The target is a DUF4252 domain-containing protein from Flavobacteriales, possibly one domain of it: MNYNIKHYSNLVLSILVIAISLNSFAQTNAKTLTQIDSLANKMFVDMNNRDYDAILDMMHPKAFEMAPKDVLKNIFKSTFEGNDEFSVDIPKTIPDYKLSEVFESEDNLEYAFVSYDMSMKMTFHKQEFDEEAKQMMTTVMKAKGMDVSFLTNNTLSIVMKNRLTIILRDDFTEDKWVMLNYDPDSPLFYQIVPEGISETARVYRQNLMEKRSHTNN

The starting binder is a 121-residue nanobody: QVQLVESGGGLVQPGGSLRLSCAASGFGSSFDVMNWVRQPPGKGLEWVSGIIAFFRAITYADSVEGRFTIIRDNDKKMVYLQMTSLKTEDTAVYYCARYDLFLIPVGPIHEGQGTQVTVSS

Here is the predicted structure of the unmutated complex.
């Protein structure tokens, strides 16, 4: 009687510990995904508001080893605010972005992907494009993943498809979530992002492009 | 991978002219926004000028507007900075730098090794 009760009590305790552990992992993952979704939404809200300081504060701190925040801010302002020769109009809407699952690397690095299309309009106040220039720009930009449509001879719509942002945290960021665009052309990207993560990002983006190709057929 | 190489720096007197060059290698005309930044002696980096790929969408810092001209040659994969009416405060190491167009969030910026410009009597 006491031996049988002891065996069942130990089995029940073992099952309960396993169940508590599984529930704790599920709650942690859901909380992590909620944090990442909130950051992804904030990313687009801050850009819509042209809050460059807020955008820069989300950036991986190693990006500032190449340039101070003030330099990067001036680059962003000059690009997105335009001047007397051109203007940029970025829609004040949140794109229909997608989140990946949360991944973990061997070095306690947690990361996820945000995928989206980015659109803008550009107006050139002091130049116009003839039909040959329009066709060349459309063809060349499409080969680089940008769909260009001329709304007029001097106004164009640009869509960058399948953009990928990596949201990550590790011991270097002191567990702060930071952001970095997937940029396989950048040596700095590979200094910040381990090879396993960069390969996962490459495959993830490739799968997104293949799904869209089949859907558009 | 992208590699940026600056050249064309040198010693010039006030009121003189120089043309800086930036050669891009690797993925060529894949650069979205090309910029010139500079570091004066004992100071931090400052932005000078920018040009968006395939467009004549050009911007300048107030301190160089009217004196400097940024030029992009997509066929030669070159960016130039034509500097005129040079002043002693233009003395700096000049870097060309690239970042992705439509940075949301901000992507990494690449810089070359730089070229020295010295404006002195």
């Amino acid at each position: 009687m006491n031996y049988n009760i002891k065996h069942y009590s130990n089995l029940v305790l073992s099952i309960l510990v396993i169940a508590i552990s599984l529930n704790s992992f599920a709650q942690t993952n859901a909380k992590t995904l909620t944090q990442i979704d909130s950051l992804a939404n904030k990313m687009f809200v801050d850009m819509n508001n042209r809050d460059y300081d807020a955008i820069l504060d989300m950036m991986h701190p190693k990006a500032f080893e190449m340039a101070p925040k003030d330099v990067l801010k001036n680059i962003f302002k000059s690009t997105f605010e335009g001047n007397d020769e051109f203007s940029v109009d970025i829609p004040k809407t949140i794109p229909d972005y997608k989140l990946s699952e949360v991944f973990e690397s061997e070095d306690n690095l947690e990361y996820a992907f945000v995928s989206y299309d980015m659109s803008m309009k550009m107006t050139f106040h002091k130049q116009e494009f003839d039909e040959e220039a329009k066709q060349m720009m459309t063809t060349v930009m499409k080969a680089k993943g940008m769909d260009v449509s001329f709304l007029t001879n001097n106004t164009l719509s640009i869509v960058m498809k399948n953009r990928l942002t990596i949201i990550l945290r590790d011991d270097f960021t002191e567990d702060k979530w930071v952001m970095l665009n997937y940029d396989p052309d950048s040596p700095l990207f590979y200094q910040i992002v381990p090879e396993g993560i960069s390969e996962t990002a490459r495959v993830y983006r490739q799968n997104l492009m293949e799904k869209r190709s089949h859907t558009n057929n | 991978q992208v590699q940026l190489v600056e050249s064309g720096g040198g010693l010039v007197q006030p009121g003189g002219s120089l043309r800086l060059s930036c050669a891009a290698s690797g993925f060529g005309s894949s650069f979205d926004v090309m910029n010139w930044v500079r570091q004066p002696p004992g100071k931090g980096l400052e932005w000078v000028s920018g040009i968006i790929a395939f467009f004549r969408a050009i911007t300048y810092a107030d301190s160089v507007e009217g004196r400097f001209t940024i030029i992009r040659d997509n066929d030669k994969k070159m960016v130039y900075l034509q500097m005129t009416s040079l002043k002693t405060e233009d003395t700096a190491v000049y870097y060309c730098a690239r970042y992705d167009l439509f940075l949301i969030p901000v992507g990494p910026i690449h810089e070359g090794q730089g070229t020295q410009v010295t404006v002195s009597s």

The site is rich in methionines and aromatic residues, spread over helices and strands. The nanobody's third binding loop, CDR3, lies against target Met43, Met47, Ile55 and Phe76, while CDR2 meets target Met122, Phe124 and Met141. Numbering is sequential along each chain, not an antibody scheme.

All structures and binding outcomes here are computed, not measured. Each variant is built from the running best, initially the starting binder, and compared with it.

## Variant 1: Ile104Phe

In CDR3, Ile104 touches target Met47 and Met118 and makes a backbone hydrogen bond to Tyr116. How does Ile104Phe affect the bound state?

Prediction: It is greatly stabilised, and this variant becomes the running best.

The ring keeps target Met47 and reaches Tyr52, Phe76, Phe80 and Ile90, while the backbone bond moves to Arg163. Phenylalanine probably fills this aromatic pocket better. Elsewhere, binder Leu45 gains target Asp70 and Val71, and binder Val2 loses its backbone bond to target Asp185.

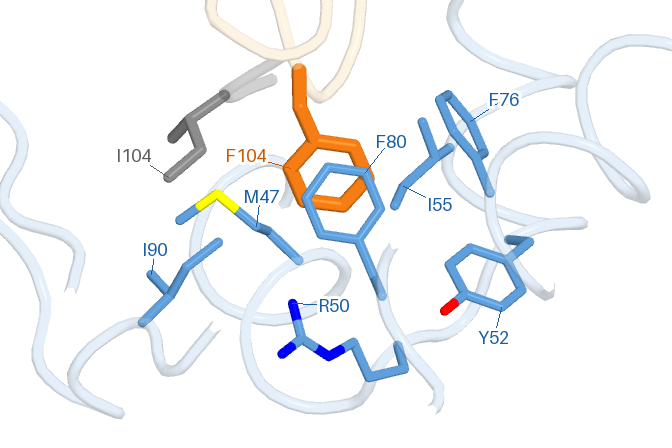
Ile104Phe (old side chain gray, new orange) among target Met47, Tyr52, Phe76 and Phe80 (blue), with the old binder laid onto the new pose. Throughout, dashed lines are the polar contacts of just the one model drawn; the text follows the consensus of the predictions, so the two can differ.

## Variant 2: Phe55Gln

Phe55, in CDR2, nestles among target Met122, Phe124, Met137 and Met141, with a backbone hydrogen bond to Gln127. Does Phe55Gln improve binding?

Prediction: No, it makes binding much worse.

No reliable bound arrangement emerges. A polar amide is probably a poor replacement for a ring in such greasy surroundings.

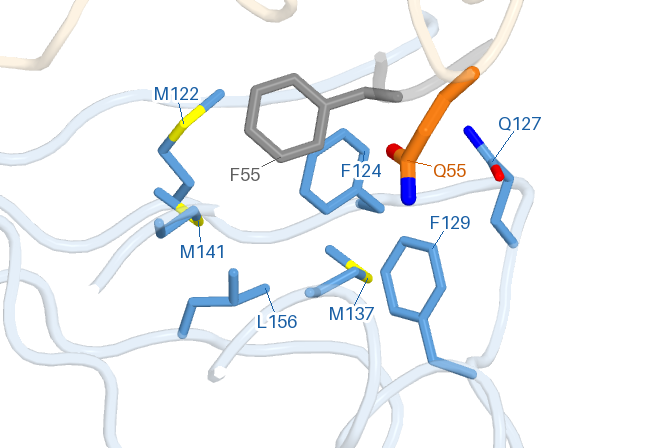
Phe55Gln on the earlier pose, near target Met122, Phe124 and Met137.

## Variant 3: Phe31Tyr

Phe31, in CDR1, rests on target Met141, Lys144 and Met146. How would binding shift with Phe31Tyr?

Prediction: It would likely weaken sharply.

The binder cannot be placed with confidence. Tyrosine adds only a hydroxyl, which may be costly to bury beside the methionines.

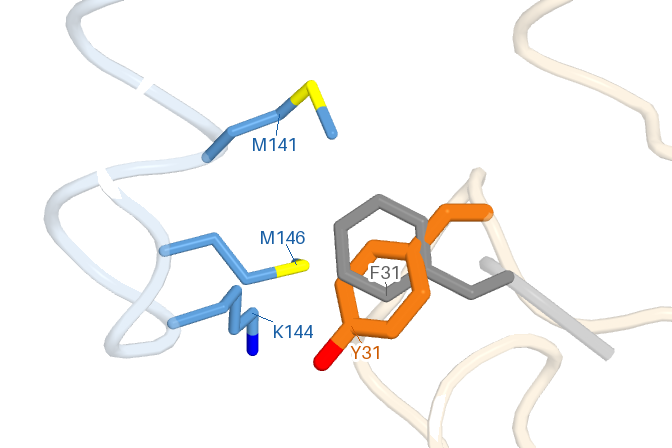
Phe31Tyr beside target Met141, Lys144 and Met146.

## Variant 4: Pro105Leu

CDR3's Pro105 sits against target Met43, Met47 and Ile55. What does Pro105Leu do to the bound state?

Prediction: It is strongly destabilised.

There is no trustworthy complex to inspect. Proline restricts the backbone and may hold the loop in shape, which leucine cannot do in the same way.

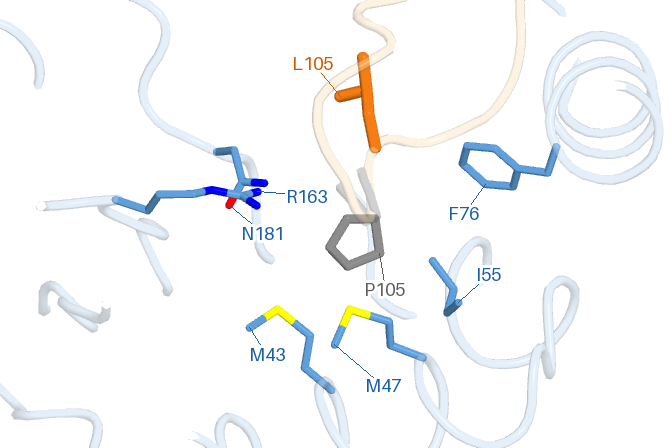
Pro105Leu on the earlier pose, near target Met43, Met47 and Ile55.

## Variant 5: Phe55Ser

Phe55Ser puts a small polar group where the binder's ring meets target Met122, Phe124, Met137 and Met141. Does it improve binding?

Prediction: No, binding is far worse.

Serine retains only target Phe124. Losing the methionine contacts is the likely cost, and a new contact between binder Leu101 and target Thr79 does not compensate.

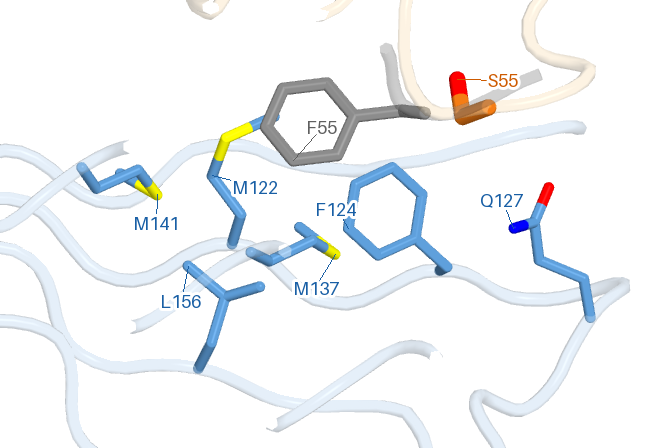
Phe55Ser among target Met122, Phe124, Met137 and Met141.

## Variant 6: Phe54Met

CDR2's Phe54 lies along a target helix at Met137, Val140 and Met141. How would binding respond to Phe54Met?

Prediction: It would probably not shift, and the running best keeps Phe54.

Methionine touches only target Met141, while binder Thr59 picks up target Phe86. A flexible hydrophobic side chain seems an adequate stand-in here.

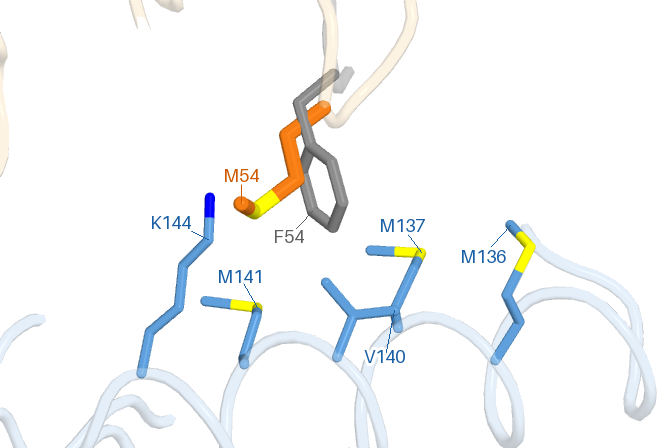
Phe54Met beside target Met137, Val140 and Met141.

## Variant 7: Gly107Phe

Gly107, in CDR3, only grazes target Met59, Leu72, Leu180 and Asn181. What is the impact of Gly107Phe on the bound state?

Prediction: It is severely destabilised.

Modelling finds no convincing fit. Sparse contacts need not mean spare room: the ring may collide with the target, or the loop may need glycine's backbone freedom.

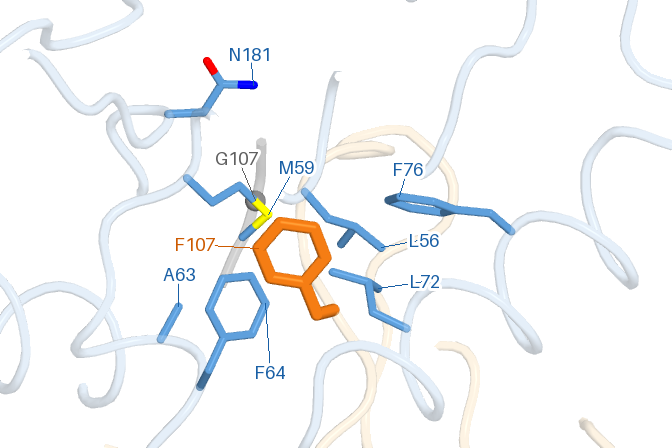
Gly107Phe on the earlier pose, near target Met59, Leu72 and Asn181.

## Variant 8: Phe55Tyr

Phe55Tyr adds a hydroxyl to the binder ring that touches target Phe124 and the surrounding methionines. Does this help binding?

Prediction: No, it makes binding much worse.

The binder's placement becomes uncertain. Being aromatic is apparently not enough, perhaps because the hydroxyl finds neither space nor a partner.

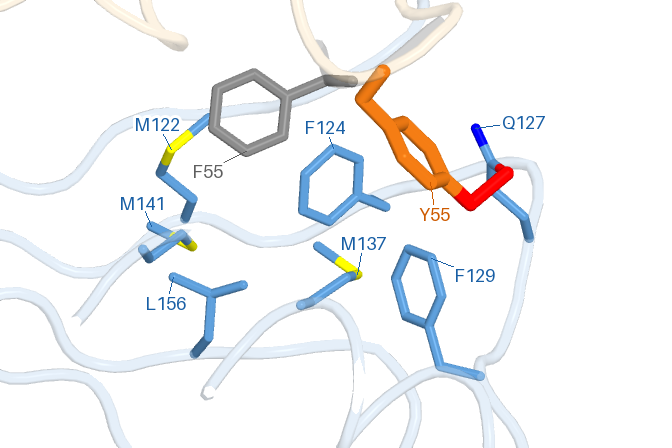
Phe55Tyr among target Met122, Phe124 and Met141.

## Variant 9: Pro105Phe

Pro105Phe presents a large aromatic group to target Met43, Met47 and Ile55, the binder proline's partners. How would binding shift?

Prediction: It would likely weaken greatly.

No dependable pose results. As with leucine, extra bulk or lost loop rigidity could be responsible.

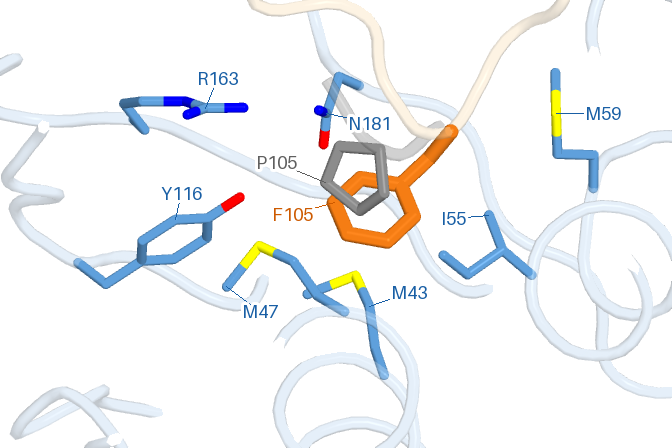
Pro105Phe on the earlier pose, near target Met43, Met47 and Ile55.

## Variant 10: Leu101Ile

Leu101, in CDR3, contacts target Met122. How does its isomer, introduced by Leu101Ile, affect the bound state?

Prediction: It is destabilised.

Isoleucine leaves target Met122 for Thr79, Phe80 and Phe86. Branching next to the backbone may steer the side chain away from a better fit, despite the new neighbours.

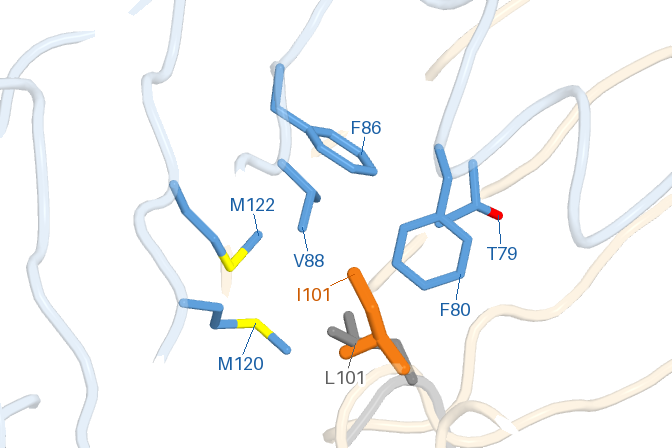
Leu101Ile among target Thr79, Phe80, Phe86 and Met122.

## Variant 11: Leu103Phe

CDR3's Leu103 leans on target Asp183 and makes a backbone hydrogen bond to Asn181. Does Leu103Phe improve binding?

Prediction: No, binding is far worse.

The ring merely brushes target Asn181, which now bonds to binder Phe104's backbone. Binder Asn35 and Leu45 also lose contacts on the target helix carrying Val71 and Ile75, suggesting that the added bulk disturbs how the nanobody sits.

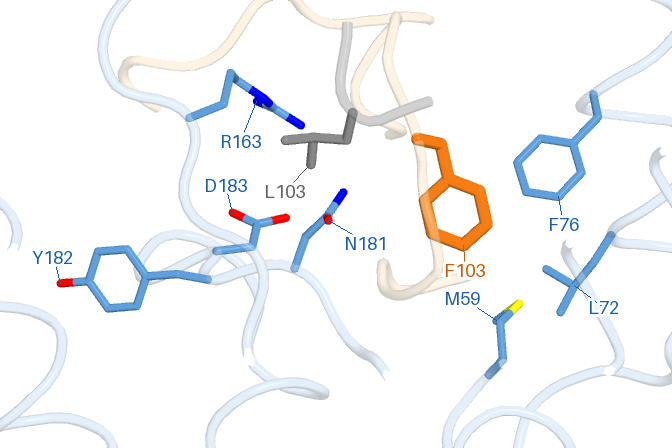
Leu103Phe near target Arg163, Asn181 and Asp183.

## Variant 12: Arg56Met

Arg56, in CDR2, makes only glancing contact with target Glu85 and Gln127. How would binding change with Arg56Met?

Prediction: It would likely weaken sharply.

No credible complex emerges, and such light contacts do not explain why. The positive charge may matter near the target's acidic Asp84 and Glu85.

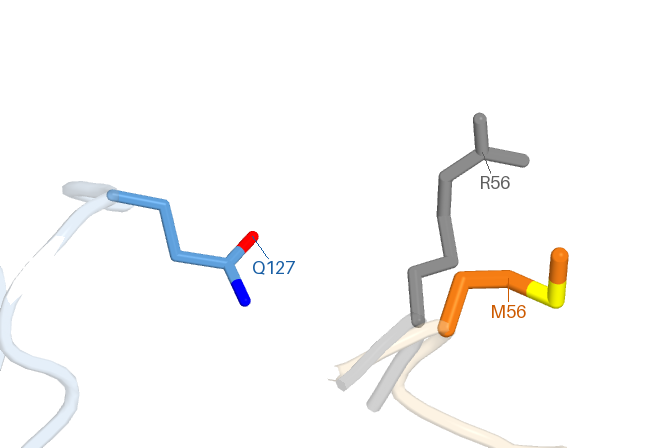
Arg56Met beside target Gln127.

## Variant 13: Ile52Leu

CDR2's Ile52 presses against target Phe86. What does Ile52Leu do to the bound state?

Prediction: It is destabilised.

Leucine still touches target Phe86, and binder Ile109 gains target Ile75, so the contacts leave this decline unexplained.

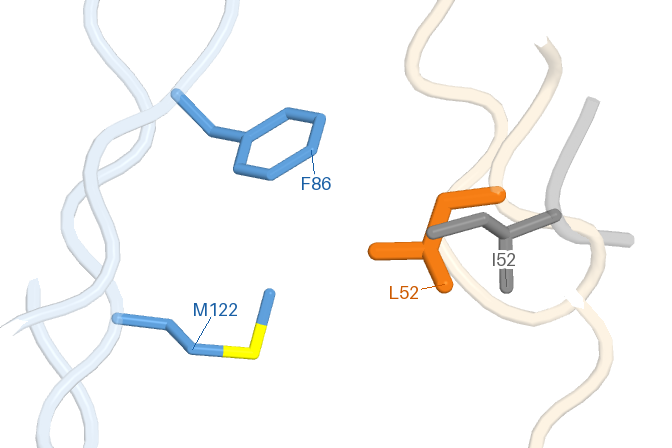
Ile52Leu beside target Phe86 and Met122.

## Variant 14: Pro105Trp

Pro105Trp places the largest side chain where the binder's proline meets target Met43, Met47 and Ile55. Does binding improve?

Prediction: No, it gets much worse.

The modelled binder has no clear seat, consistent with a position that needs something compact, rigid or both.

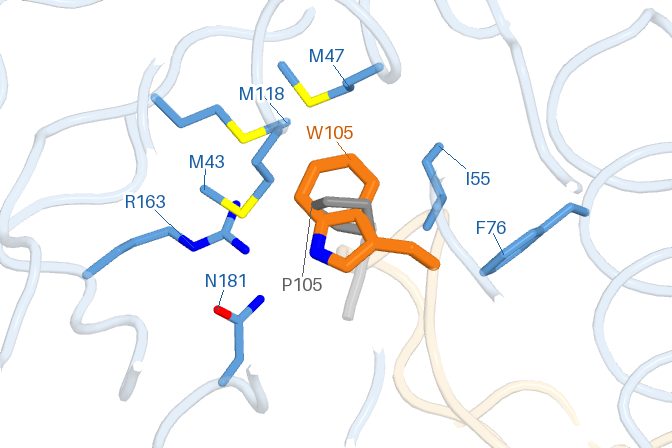
Pro105Trp on the earlier pose, near target Met43, Met47 and Ile55.

## Variant 15: Phe55Trp

Phe55Trp enlarges the binder ring lying among target Met122, Phe124, Met137 and Met141. How would binding shift?

Prediction: It would likely weaken greatly.

The bound geometry is unreliable. Together with glutamine, serine and tyrosine, this suggests a pocket matched to phenylalanine's size and lack of polarity.

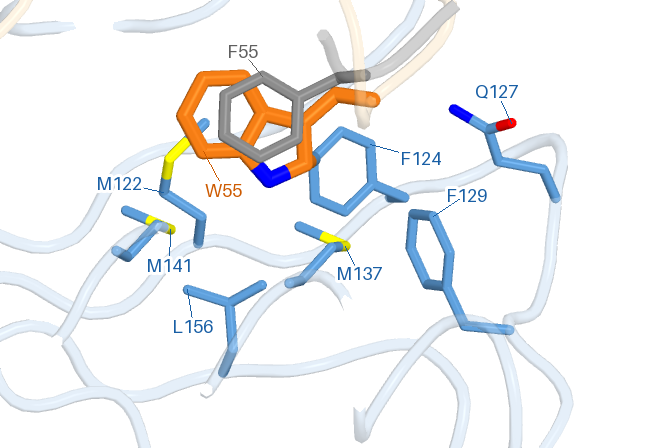
Phe55Trp among target Met122, Phe124, Met137 and Met141.

## Variant 16: Pro108Leu

Pro108, late in CDR3, touches target Leu188. How does Pro108Leu affect the bound state?

Prediction: It is stabilised, and Pro108Leu joins Ile104Phe in the running best.

Leucine keeps target Leu188 and adds Ala63, Leu180, Phe189 and Ile192, probably filling a hydrophobic hollow that proline leaves partly empty. Nearby, binder Glu111 loses a backbone hydrogen bond with target Met66 and gains contact with target Val71.

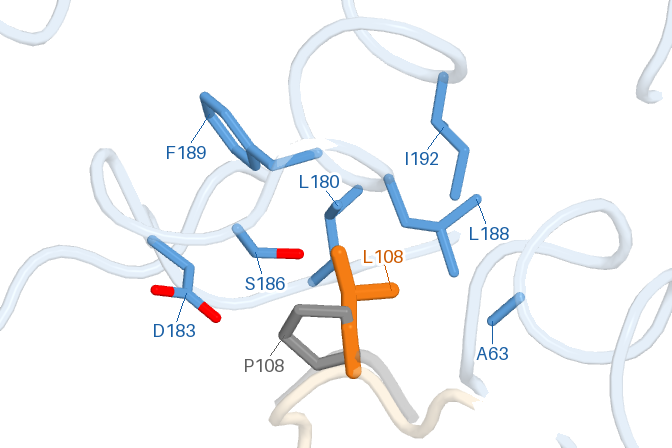
Pro108Leu among target Ala63, Leu180, Leu188, Phe189 and Ile192.

## Variant 17: Leu101Val

In the new running best, binder Leu101 rests on target Met120. Does shortening it with Leu101Val improve binding?

Prediction: No, it makes binding much worse.

Valine touches target Phe80 instead, and binder Trp47 loses its hydrogen bond to target Ser78. Like isoleucine, valine branches early and gives up a methionine contact, so leucine's shape and reach seem to matter.

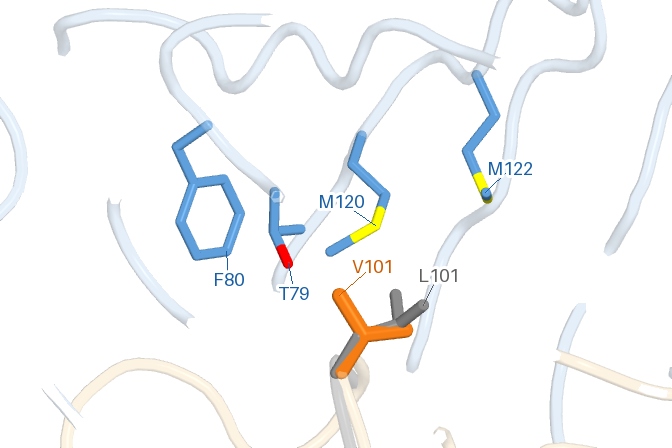
Leu101Val near target Phe80, Met120 and Met122.

## Variant 18: Pro105Phe alongside Leu108

Binder Pro105 still contacts target Met43, Met47 and Ile55. How would Pro105Phe shift binding now that the binder carries Leu108?

Prediction: It would likely weaken sharply again.

This time a pose emerges, but it is shifted. The ring keeps target Met43 and Ile55, loses Met47, and adds Met58, Met59, Met179 and Leu180. Binder Phe31 loses target Lys144, and binder Trp47 loses its bond to target Ser78. Accommodating the ring seems to compromise the fit elsewhere.

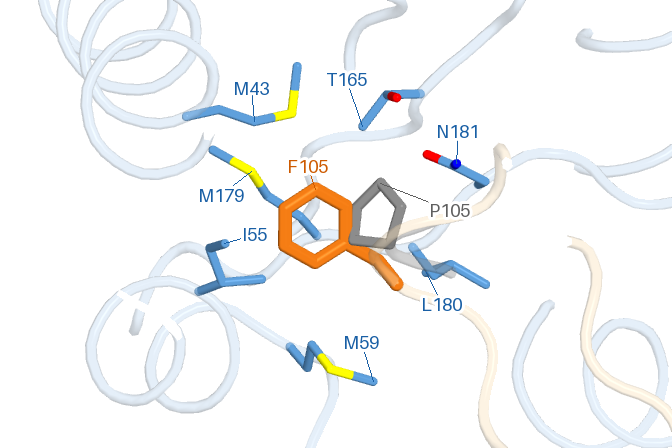
Pro105Phe near target Met43, Ile55, Met59 and Met179, with the old binder laid onto the new pose.

## The overall best

The best design carries Ile104Phe and Pro108Leu: QVQLVESGGGLVQPGGSLRLSCAASGFGSSFDVMNWVRQPPGKGLEWVSGIIAFFRAITYADSVEGRFTIIRDNDKKMVYLQMTSLKTEDTAVYYCARYDLFLFPVGLIHEGQGTQVTVSS

It is predicted to bind far better than the starting nanobody, with moderate confidence in the modelled interface.

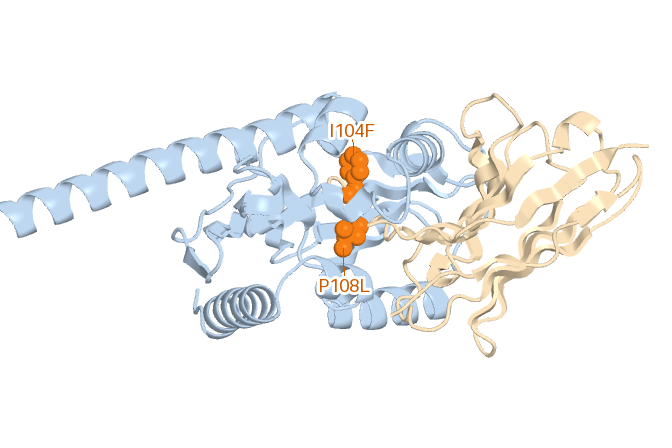
The final complex, with the target pale blue, the binder pale orange, and the Ile104Phe and Pro108Leu side chains as orange spheres.

## What this target wants

The predictions favour hydrophobic side chains of well-matched shape. In the binder's CDR3, that means phenylalanine at 104 for the target's aromatic pocket around Tyr52, Phe76 and Phe80, and leucine at 108 for the patch around target Leu188 and Phe189. Binder Tyr99, Phe102, Val106 and Ile109 add packing, though none was varied, and the loop's backbone bonds to target Arg163 and Asn181.

Elsewhere in the binder, the predictions favour keeping Phe31 and Phe55 against the target's methionines, along with Ile52, Arg56, Leu101 and Leu103. Position 54 accepts either phenylalanine or methionine.

They argue against polar groups at binder positions 31 and 55, a larger ring at 55, early branching at 101, and added bulk at Leu103, Pro105 or Gly107. Extra hydrophobic contact appears to pay only where the target has room for it and the rest of the nanobody can stay seated.